# Tuning a minibinder against VirG

The target is the regulatory protein VirG from Alphaproteobacteria.

Target sequence: MPENSSQQRLLVVDDDKGLRETLADFFEIEGYAVAQAANVREARAHLTATEPDLMLLDINMPGGDGLTFAVEVRSRSAIPIIILSGKGAMVDRVVGLEVGADDYLAKPFELRELLARVRAVLRRAKPAEVQRAAEAASQKTARFSAFAFTPDQRALLGPDGTPIDLTGAEYNLMAAFIDRPNRVLSRDIIADLTRKDDWDAFDRSIDTLVSRLRRKLAVHADAAQLIQTVRGEGYVLAADVRWTAA

Starting minibinder: MSEADRREEEELWQRHVREVQQAKADYAEWLRRNGGSGDEEAEFEKYHRRMLRLIFKYVKRLKRLYERVAQ

A model of the two together, with the target as the first chain:
């Protein structure tokens, strides 16, 4: 079904031709335009020609350059990246989040889970005017220290109403804090609440995620006072949270 | 898209879900019976290929449905 000029574009980067073509067929049925790349060189060419709205990137491609490429793309563009990783990729999961990927999904994956993650990430990355209007019309919003967070719509607004761009992992962390204000959350609890089993392996990867969230909030407020470190225990959102209906 | 077409799409999805659940159950059962053996990597690869085949089969059927409906 053709969408008008607002059709969202995906780039699938994977050396497995069968999987690439199957994902392209699936996402085209779901209304996306899909470009395919078998390797980093082809992916780079697509990014230069027509920047996609989201990249699905297999880091287990021959040549071993997928994570380096993700860092390269993140350094030059805000397009969302979802990493697809193979069996036994504990290190890849931690490293992927440290390079700022928006989400990650292990192979073998379920198609509806992948689709849900793609939709969630795109909803946050470049909210269309229609999408923002729909989000504002029908969701509950948590207000804290003049910020406004609408978790169902993955939207965070600063005190002046300016959108704050968060990666998928950063939204999940914010949601975990908002649901449990003024409670110390251990690193293990944060990993569980952000729904990333991969997070529970290393305290440093949770610390990095918190640091990134603090940095983005600090543009508008003293983030150390909002998200406080409780040494030896974890982190706490020290704020009154008020829920309002839209 | 007709009511019959929507029912066919839902049936394709429900069949896919059952097949995926069966693949997961078979792999979990193998792990319970054989966990800690030297064969775990090979068995995971079989499971991975089975899951890919299920994905390929579902998307092929879904694509045929949408192509037919578009005519």
């Amino acid at each position: 079904m053709p969408e008008n000029s607002s059709q969202q574009r995906l780039l699938v980067v994977d050396d497995d031709k069968g999987l690439r073509e199957t994902l392209a067929d699936f996402f085209e049925i779901e209304g996306y335009a899909v470009a395919q790349a078998a390797n980093v060189r082809e992916a780079r060419a697509h990014l230069t020609a027509t920047e996609p709205d989201l990249m699905l990137l297999d880091i287990n491609m021959p040549g071993g350059d997928g994570l380096t490429f993700a860092v390269e793309v993140r350094s030059r563009s805000a397009i969302p990246i979802i990493i697809l990783s193979g069996k036994g990729a504990m290190v890849d999961r931690v490293v992927g989040l440290e390079v700022g990927a928006d989400d990650y999904l292990a192979k073998p994956f379920e198609l509806r889970e992948l689709l849900a993650r793609v939709r969630a990430v795109l909803r946050r990355a470049k909210p269309a005017e229609v999408q923002r209007a729909a989000e504002a019309a029908s969701q509950k919003t948590a207000r804290f220290s003049a910020f406004a967070f609408t978790p169902d719509q993955r939207a965070l607004l600063g005190p002046d109403g300016t959108p704050i761009d968060l990666t998928g992992a950063e939204y999940n962390l914010m949601a975990a804090f908002i649901d449990r204000p003024n409670r110390v959350l251990s690193r293990d609890i944060i990993a569980d609440l952000t729904r990333k089993d991969d997070w529970d392996a290393f305290d440093r990867s949770i610390d990095t995620l918190v640091s990134r969230l603090r940095r983005k909030l600090a543009v508008h407020a003293d983030a150390a006072q909002l998200i406080q470190t409780v040494r030896g225990e974890g982190y706490v959102l020290a704020a009154d949270v008020r829920w309002t209906a839209a | 898209m007709s009511e019959a077409d929507r029912r066919e799409e839902e049936e394709l999805w429900q069949r896919h879900v059952r097949e995926v659940q069966q693949a997961k159950a078979d792999y979990a059962e193998w792990l319970r019976r054989n966990g800690g053996s030297g064969d775990e990597e090979a068995e995971f690869e079989k499971y991975h290929r089975r899951m890919l085949r299920l994905i390929f089969k579902y998307v092929k059927r879904l694509k045929r449905l949408y192509e037919r409906v578009a005519q």

Every structure and every shift in binding described here comes from a prediction, not a measurement.

## The middle of the binder's second helix

What happens when the binder takes on His48Arg and Val59Met together? Both sit in its second helix, and their original contacts are unknown because the starting design has no reliable placement on VirG. The mutant ranks worse. It has no reliable placement either, so contacts cannot explain the drop, and the starting design remains the parent sequence.

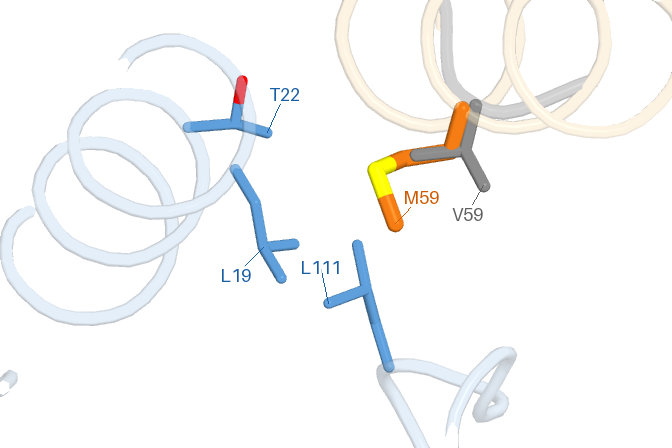
Val59Met near target Leu19, Thr22 and Leu111, with the old binder laid onto the new pose, the old side chain in gray, the new one in orange and target residues in blue. These views use one predicted model apiece and draw its polar contacts as dashes; the text goes by what most predictions agree on, which may be fewer bonds.

How about Leu52Gln, which swaps a hydrophobic side chain in the same helix for a polar one? Again, the old residue has no contacts we can trust. This mutant ranks far better and becomes the parent sequence. The binder now has a defined position, with Gln52 forming a hydrogen bond to Asp16 in a target loop. Glutamine's amide can donate a hydrogen bond to a carboxylate and leucine's side chain cannot, which probably helps fix the helix in place.

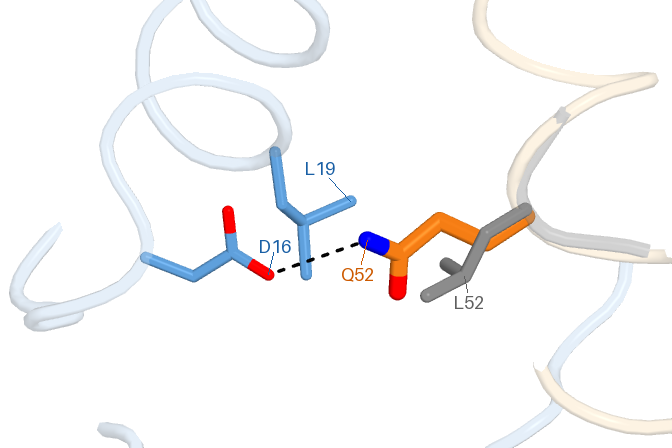
Leu52Gln beside target Asp16 and Leu19, with the old binder laid onto the new pose.

## From target Ile29 to the Pro108 loop

What do Ala42Glu and Tyr66His do, at opposite ends of the second helix? Binder Ala42 has no consistent contact with VirG, while Tyr66 rests against Ile29 on a target helix. The pair comes out ahead in the prediction, and both changes are carried forward. Glu42 still has no steady partner and His66 still rests on Ile29, so the contacts neither explain the gain nor show which change supplies it.

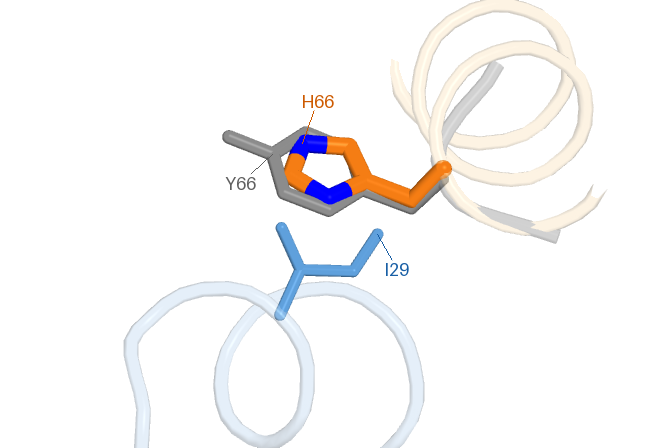
Tyr66His next to target Ile29.

How does the binder respond to Tyr47Val with Ile55Val? Its Tyr47 lies against target Pro108, and its Ile55 against target Phe109 and Leu111. The mutant ranks far worse and is dropped. It can no longer be placed on VirG with confidence. Both changes shorten side chains that cover a hydrophobic patch, and valine is a relatively poor helix former, so either could contribute.

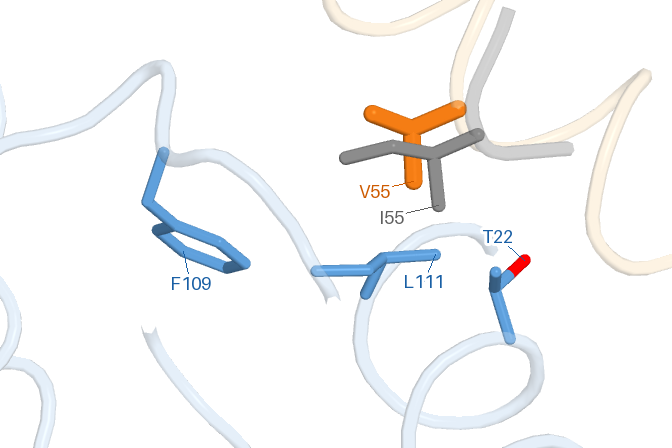
Ile55Val among target Thr22, Phe109 and Leu111.

What difference does one hydroxyl make, in Phe44Tyr? The binder's Phe44, early in the second helix, also touches target Pro108. The prediction puts this mutant behind, so phenylalanine stays. Tyr44 keeps the Pro108 contact, touches target Lys87 and forms a hydrogen bond to the backbone of target Lys107. These additions do not account for the loss, though the cost of taking the hydroxyl out of water may exceed what the new bond returns.

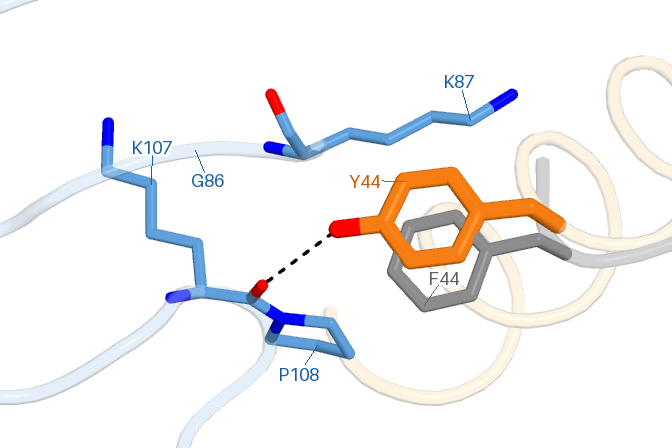
Phe44Tyr with target Gly86, Lys87, Lys107 and Pro108.

Where does Glu41Asp with Tyr47Met land? In the parent sequence, Glu41 forms a salt bridge with target Lys87, and Tyr47 leans on target Pro108. This mutant comes out far behind, and neither change is kept. The shorter Asp41 only grazes Lys87, while Met47 still meets Pro108. Losing the salt bridge may matter, as may trading a flat ring for a flexible chain, but the two effects cannot be separated here.

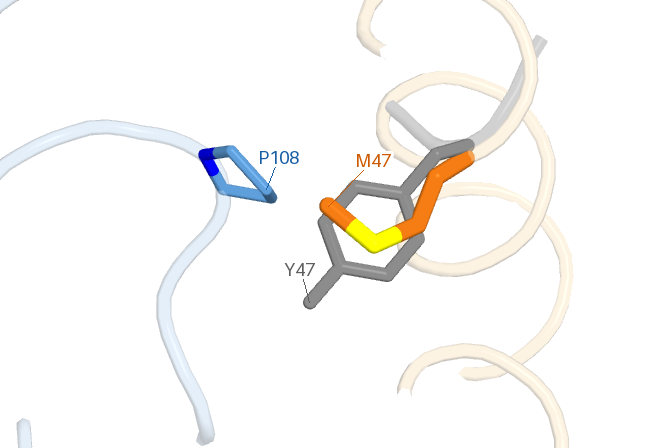
Tyr47Met next to target Pro108.

And what of Val17Asp with Tyr47Phe? Val17, in the binder's first helix, has no lasting target contact, while Tyr47 sits against target Pro108. The mutant ranks better, and both changes join the parent sequence. Phe47 preserves the contact with the proline, and Asp17 ends up near target Glu110, a pairing of like charges that would normally be unfavorable.

Neither change can take sole credit. Still, aromatic rings stack well on proline, and of the mutants at position 47, only the one that keeps a ring comes out ahead. That suggests a preference for a ring here, although each carries a second change.

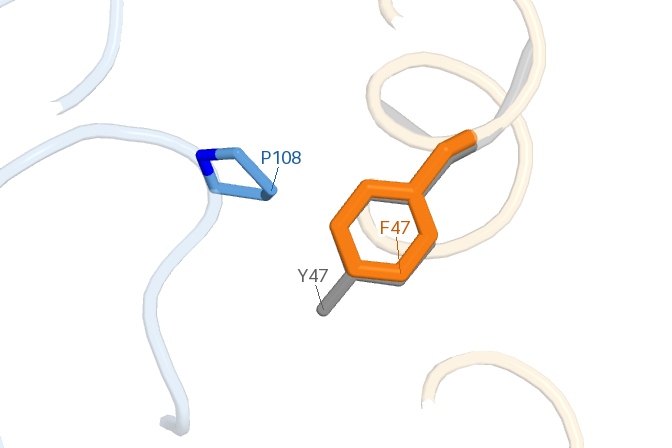
Tyr47Phe next to target Pro108.

## The target helix around Thr22 and Phe26

What follows from Val59Thr and Leu62Val in the binder's second helix? Val59 nestles against target Thr22, Asp25 and Phe26, and Leu62 against target Phe26 and Ile29. The mutant ranks far worse, leaving the parent sequence as it is. No dependable binding arrangement emerges. Threonine puts a hydroxyl where a methyl group was, and valine has less reach than leucine, so the pair probably weakens the hydrophobic packing around Phe26.

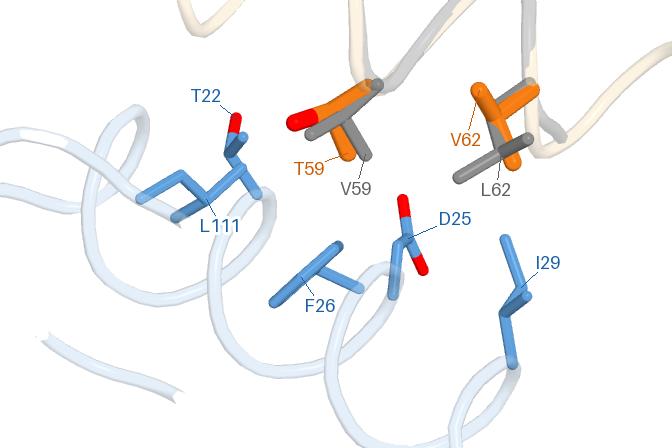
Val59Thr and Leu62Val laid onto the earlier design's pose, with target Thr22, Asp25, Phe26, Ile29 and Leu111.

Does moving a side-chain branch matter, as in Ile55Leu? The binder's Ile55 touches target Phe109 and Leu111. The two versions rank about the same, and isoleucine stays. Leu55 keeps Leu111 and trades Phe109 for target Thr22. The position seems to accept either shape, perhaps because the hydrophobic bulk is unchanged.

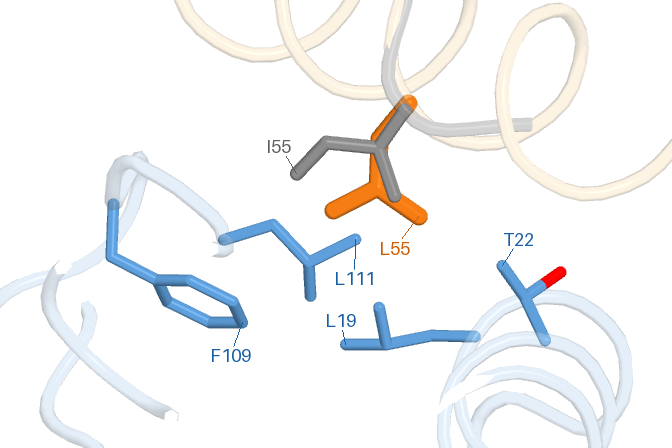
Ile55Leu among target Leu19, Thr22, Phe109 and Leu111.

What if two aromatic residues are replaced, through Phe56Leu and Tyr58Arg? Binder Phe56 covers target Gly18, Leu19 and Thr22, while Tyr58 lies against target Leu111. The mutant falls far behind in the prediction and is set aside. Its position on VirG becomes uncertain. A broad ring plausibly fits the shallow surface at a glycine better than leucine does, and arginine brings a charge to a hydrophobic contact, but the blame cannot be divided between them.

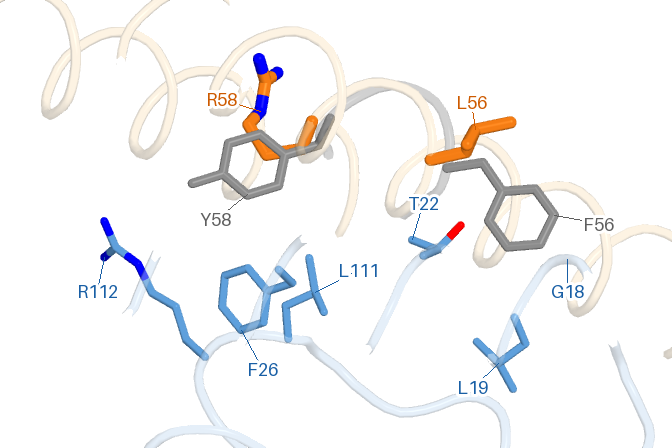
Phe56Leu and Tyr58Arg with target Gly18, Leu19, Thr22, Phe26, Leu111 and Arg112.

How does Val59Lys fare alone? The binder's valine contacts target Thr22 and Phe26 as well as the acidic Asp25. This mutant ranks far worse, so valine remains. The prediction finds no convincing placement for it. Although lysine could in principle pair with Asp25, the site probably needs a compact, nonpolar side chain. That reading also fits the methionine and threonine mutants, though neither isolates the position.

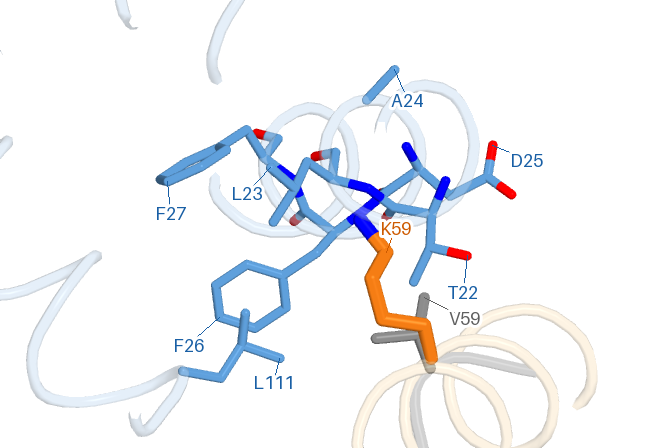
Val59Lys laid onto the earlier design's pose, near target residues including Thr22, Asp25, Phe26 and Leu111.

What does Lys63Trp do, one turn farther along? Binder Lys63 lies against target Asp25 and forms a salt bridge with it. The mutant comes out far behind and is not kept. The binder adopts a different pose, with Trp63 touching target Leu19, Lys107, Pro108 and Phe109 and forming a hydrogen bond to the Phe109 backbone. Removing the charge pair and adding a large ring may draw the binder into a poorer arrangement overall, however well the tryptophan itself is accommodated.

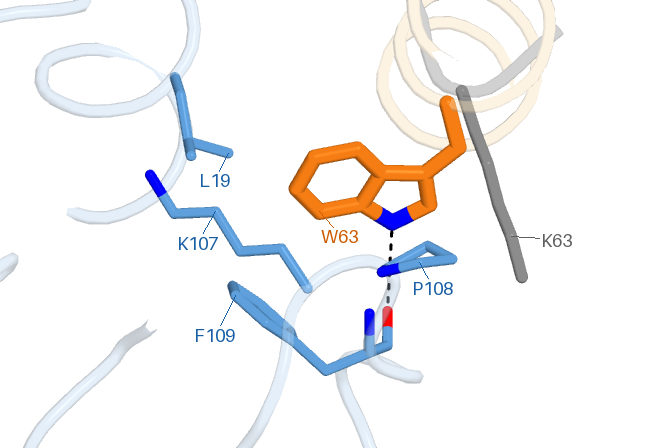
Lys63Trp with target Leu19, Lys107, Pro108 and Phe109, with the old binder laid onto the new pose.

## The target loops at Lys87 and Lys107 to Glu110

What is the effect of Glu41Ala? In the current parent sequence, Glu41 only brushes target Lys87, its earlier salt-bridge partner. The mutant comes out roughly level, and glutamate stays. Ala41 makes no consistent target contact, which suggests that this position contributes little to the interface as it now sits.

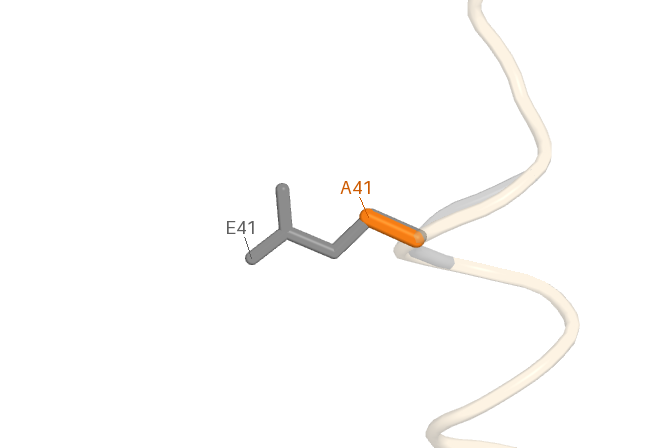
Glu41Ala with the old binder laid onto the new pose and no target residue close enough to draw.

How does His48Tyr compare? The binder's His48 rests on target Lys107 and Pro108. The ranking hardly moves, and histidine is retained. Tyr48 touches the same residues, so either ring appears to serve against this loop.

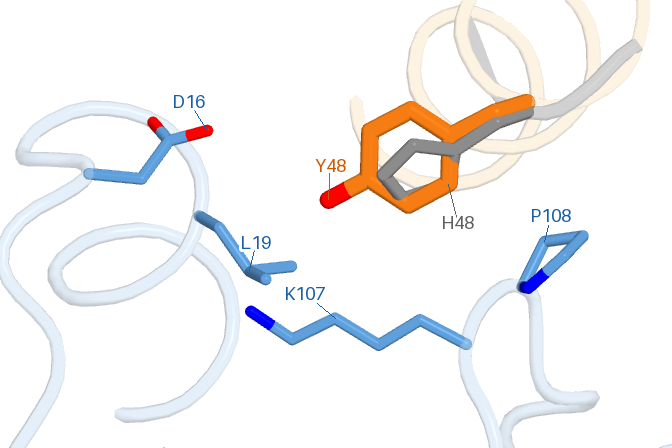
His48Tyr near target Asp16, Leu19, Lys107 and Pro108, with the old binder laid onto the new pose.

What comes of Val20Tyr in the binder's first helix? Val20 sits against target Glu110. The mutant ranks far worse, and valine stays. Tyr20 touches target Phe109 and Glu110 and forms a hydrogen bond to the Phe109 backbone, while binder Asp17 is no longer close to Glu110. These contacts look favorable and do not explain the result, although the larger ring might disturb how the helices sit.

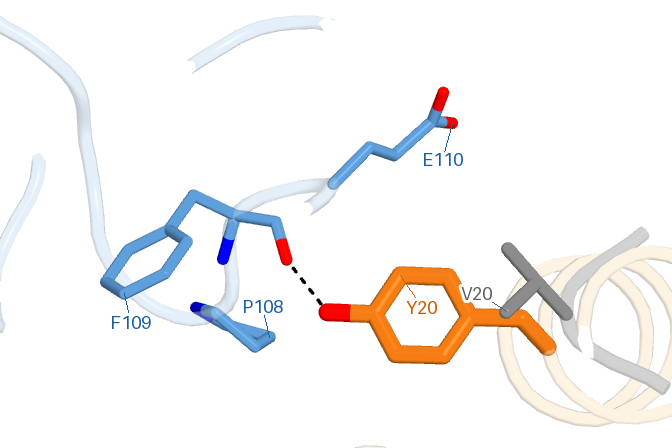
Val20Tyr beside target Pro108, Phe109 and Glu110.

## The whole interface

The best design carries Val17Asp, Ala42Glu, Tyr47Phe, Leu52Gln and Tyr66His. It ranks far better than the starting design, and its interface is predicted with confidence.

Final sequence: MSEADRREEEELWQRHDREVQQAKADYAEWLRRNGGSGDEEEEFEKFHRRMQRLIFKYVKRLKRLHERVAQ

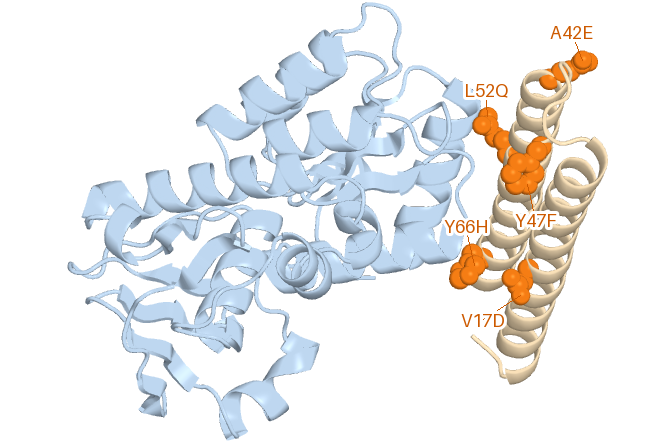
The final complex, with the target in pale blue, the binder in pale orange and side chains that differ from the start as orange spheres.

The predictions favor a binder whose second helix presents a mostly hydrophobic face, with polar partners for VirG's acidic residues. The clearest is binder Gln52, which donates a hydrogen bond to target Asp16. Along the target helix, the favored binder has Phe56 over Gly18, a compact Val59 and a longer Leu62 against Phe26, Lys63 paired with Asp25, and His66 on Ile29.

Around target Pro108, the predictions favor rings at binder positions 44, 47 and 48, alongside Met51. Phenylalanine is preferred to tyrosine at 44, while histidine or tyrosine serves at 48. Isoleucine or leucine at binder position 55 joins Tyr58 against target Leu111. From the first helix, Trp13 meets target Arg112, and a small Val20 and a positive Lys24 meet target Glu110.

The changes to avoid are lysine at 59, tryptophan at 63, tyrosine at 20, and paired changes that shrink the hydrophobic face or make it more polar. An added hydrogen bond is not enough by itself, since the mutants at 20, 44 and 63 each gain one to the target backbone and still come out behind in the prediction.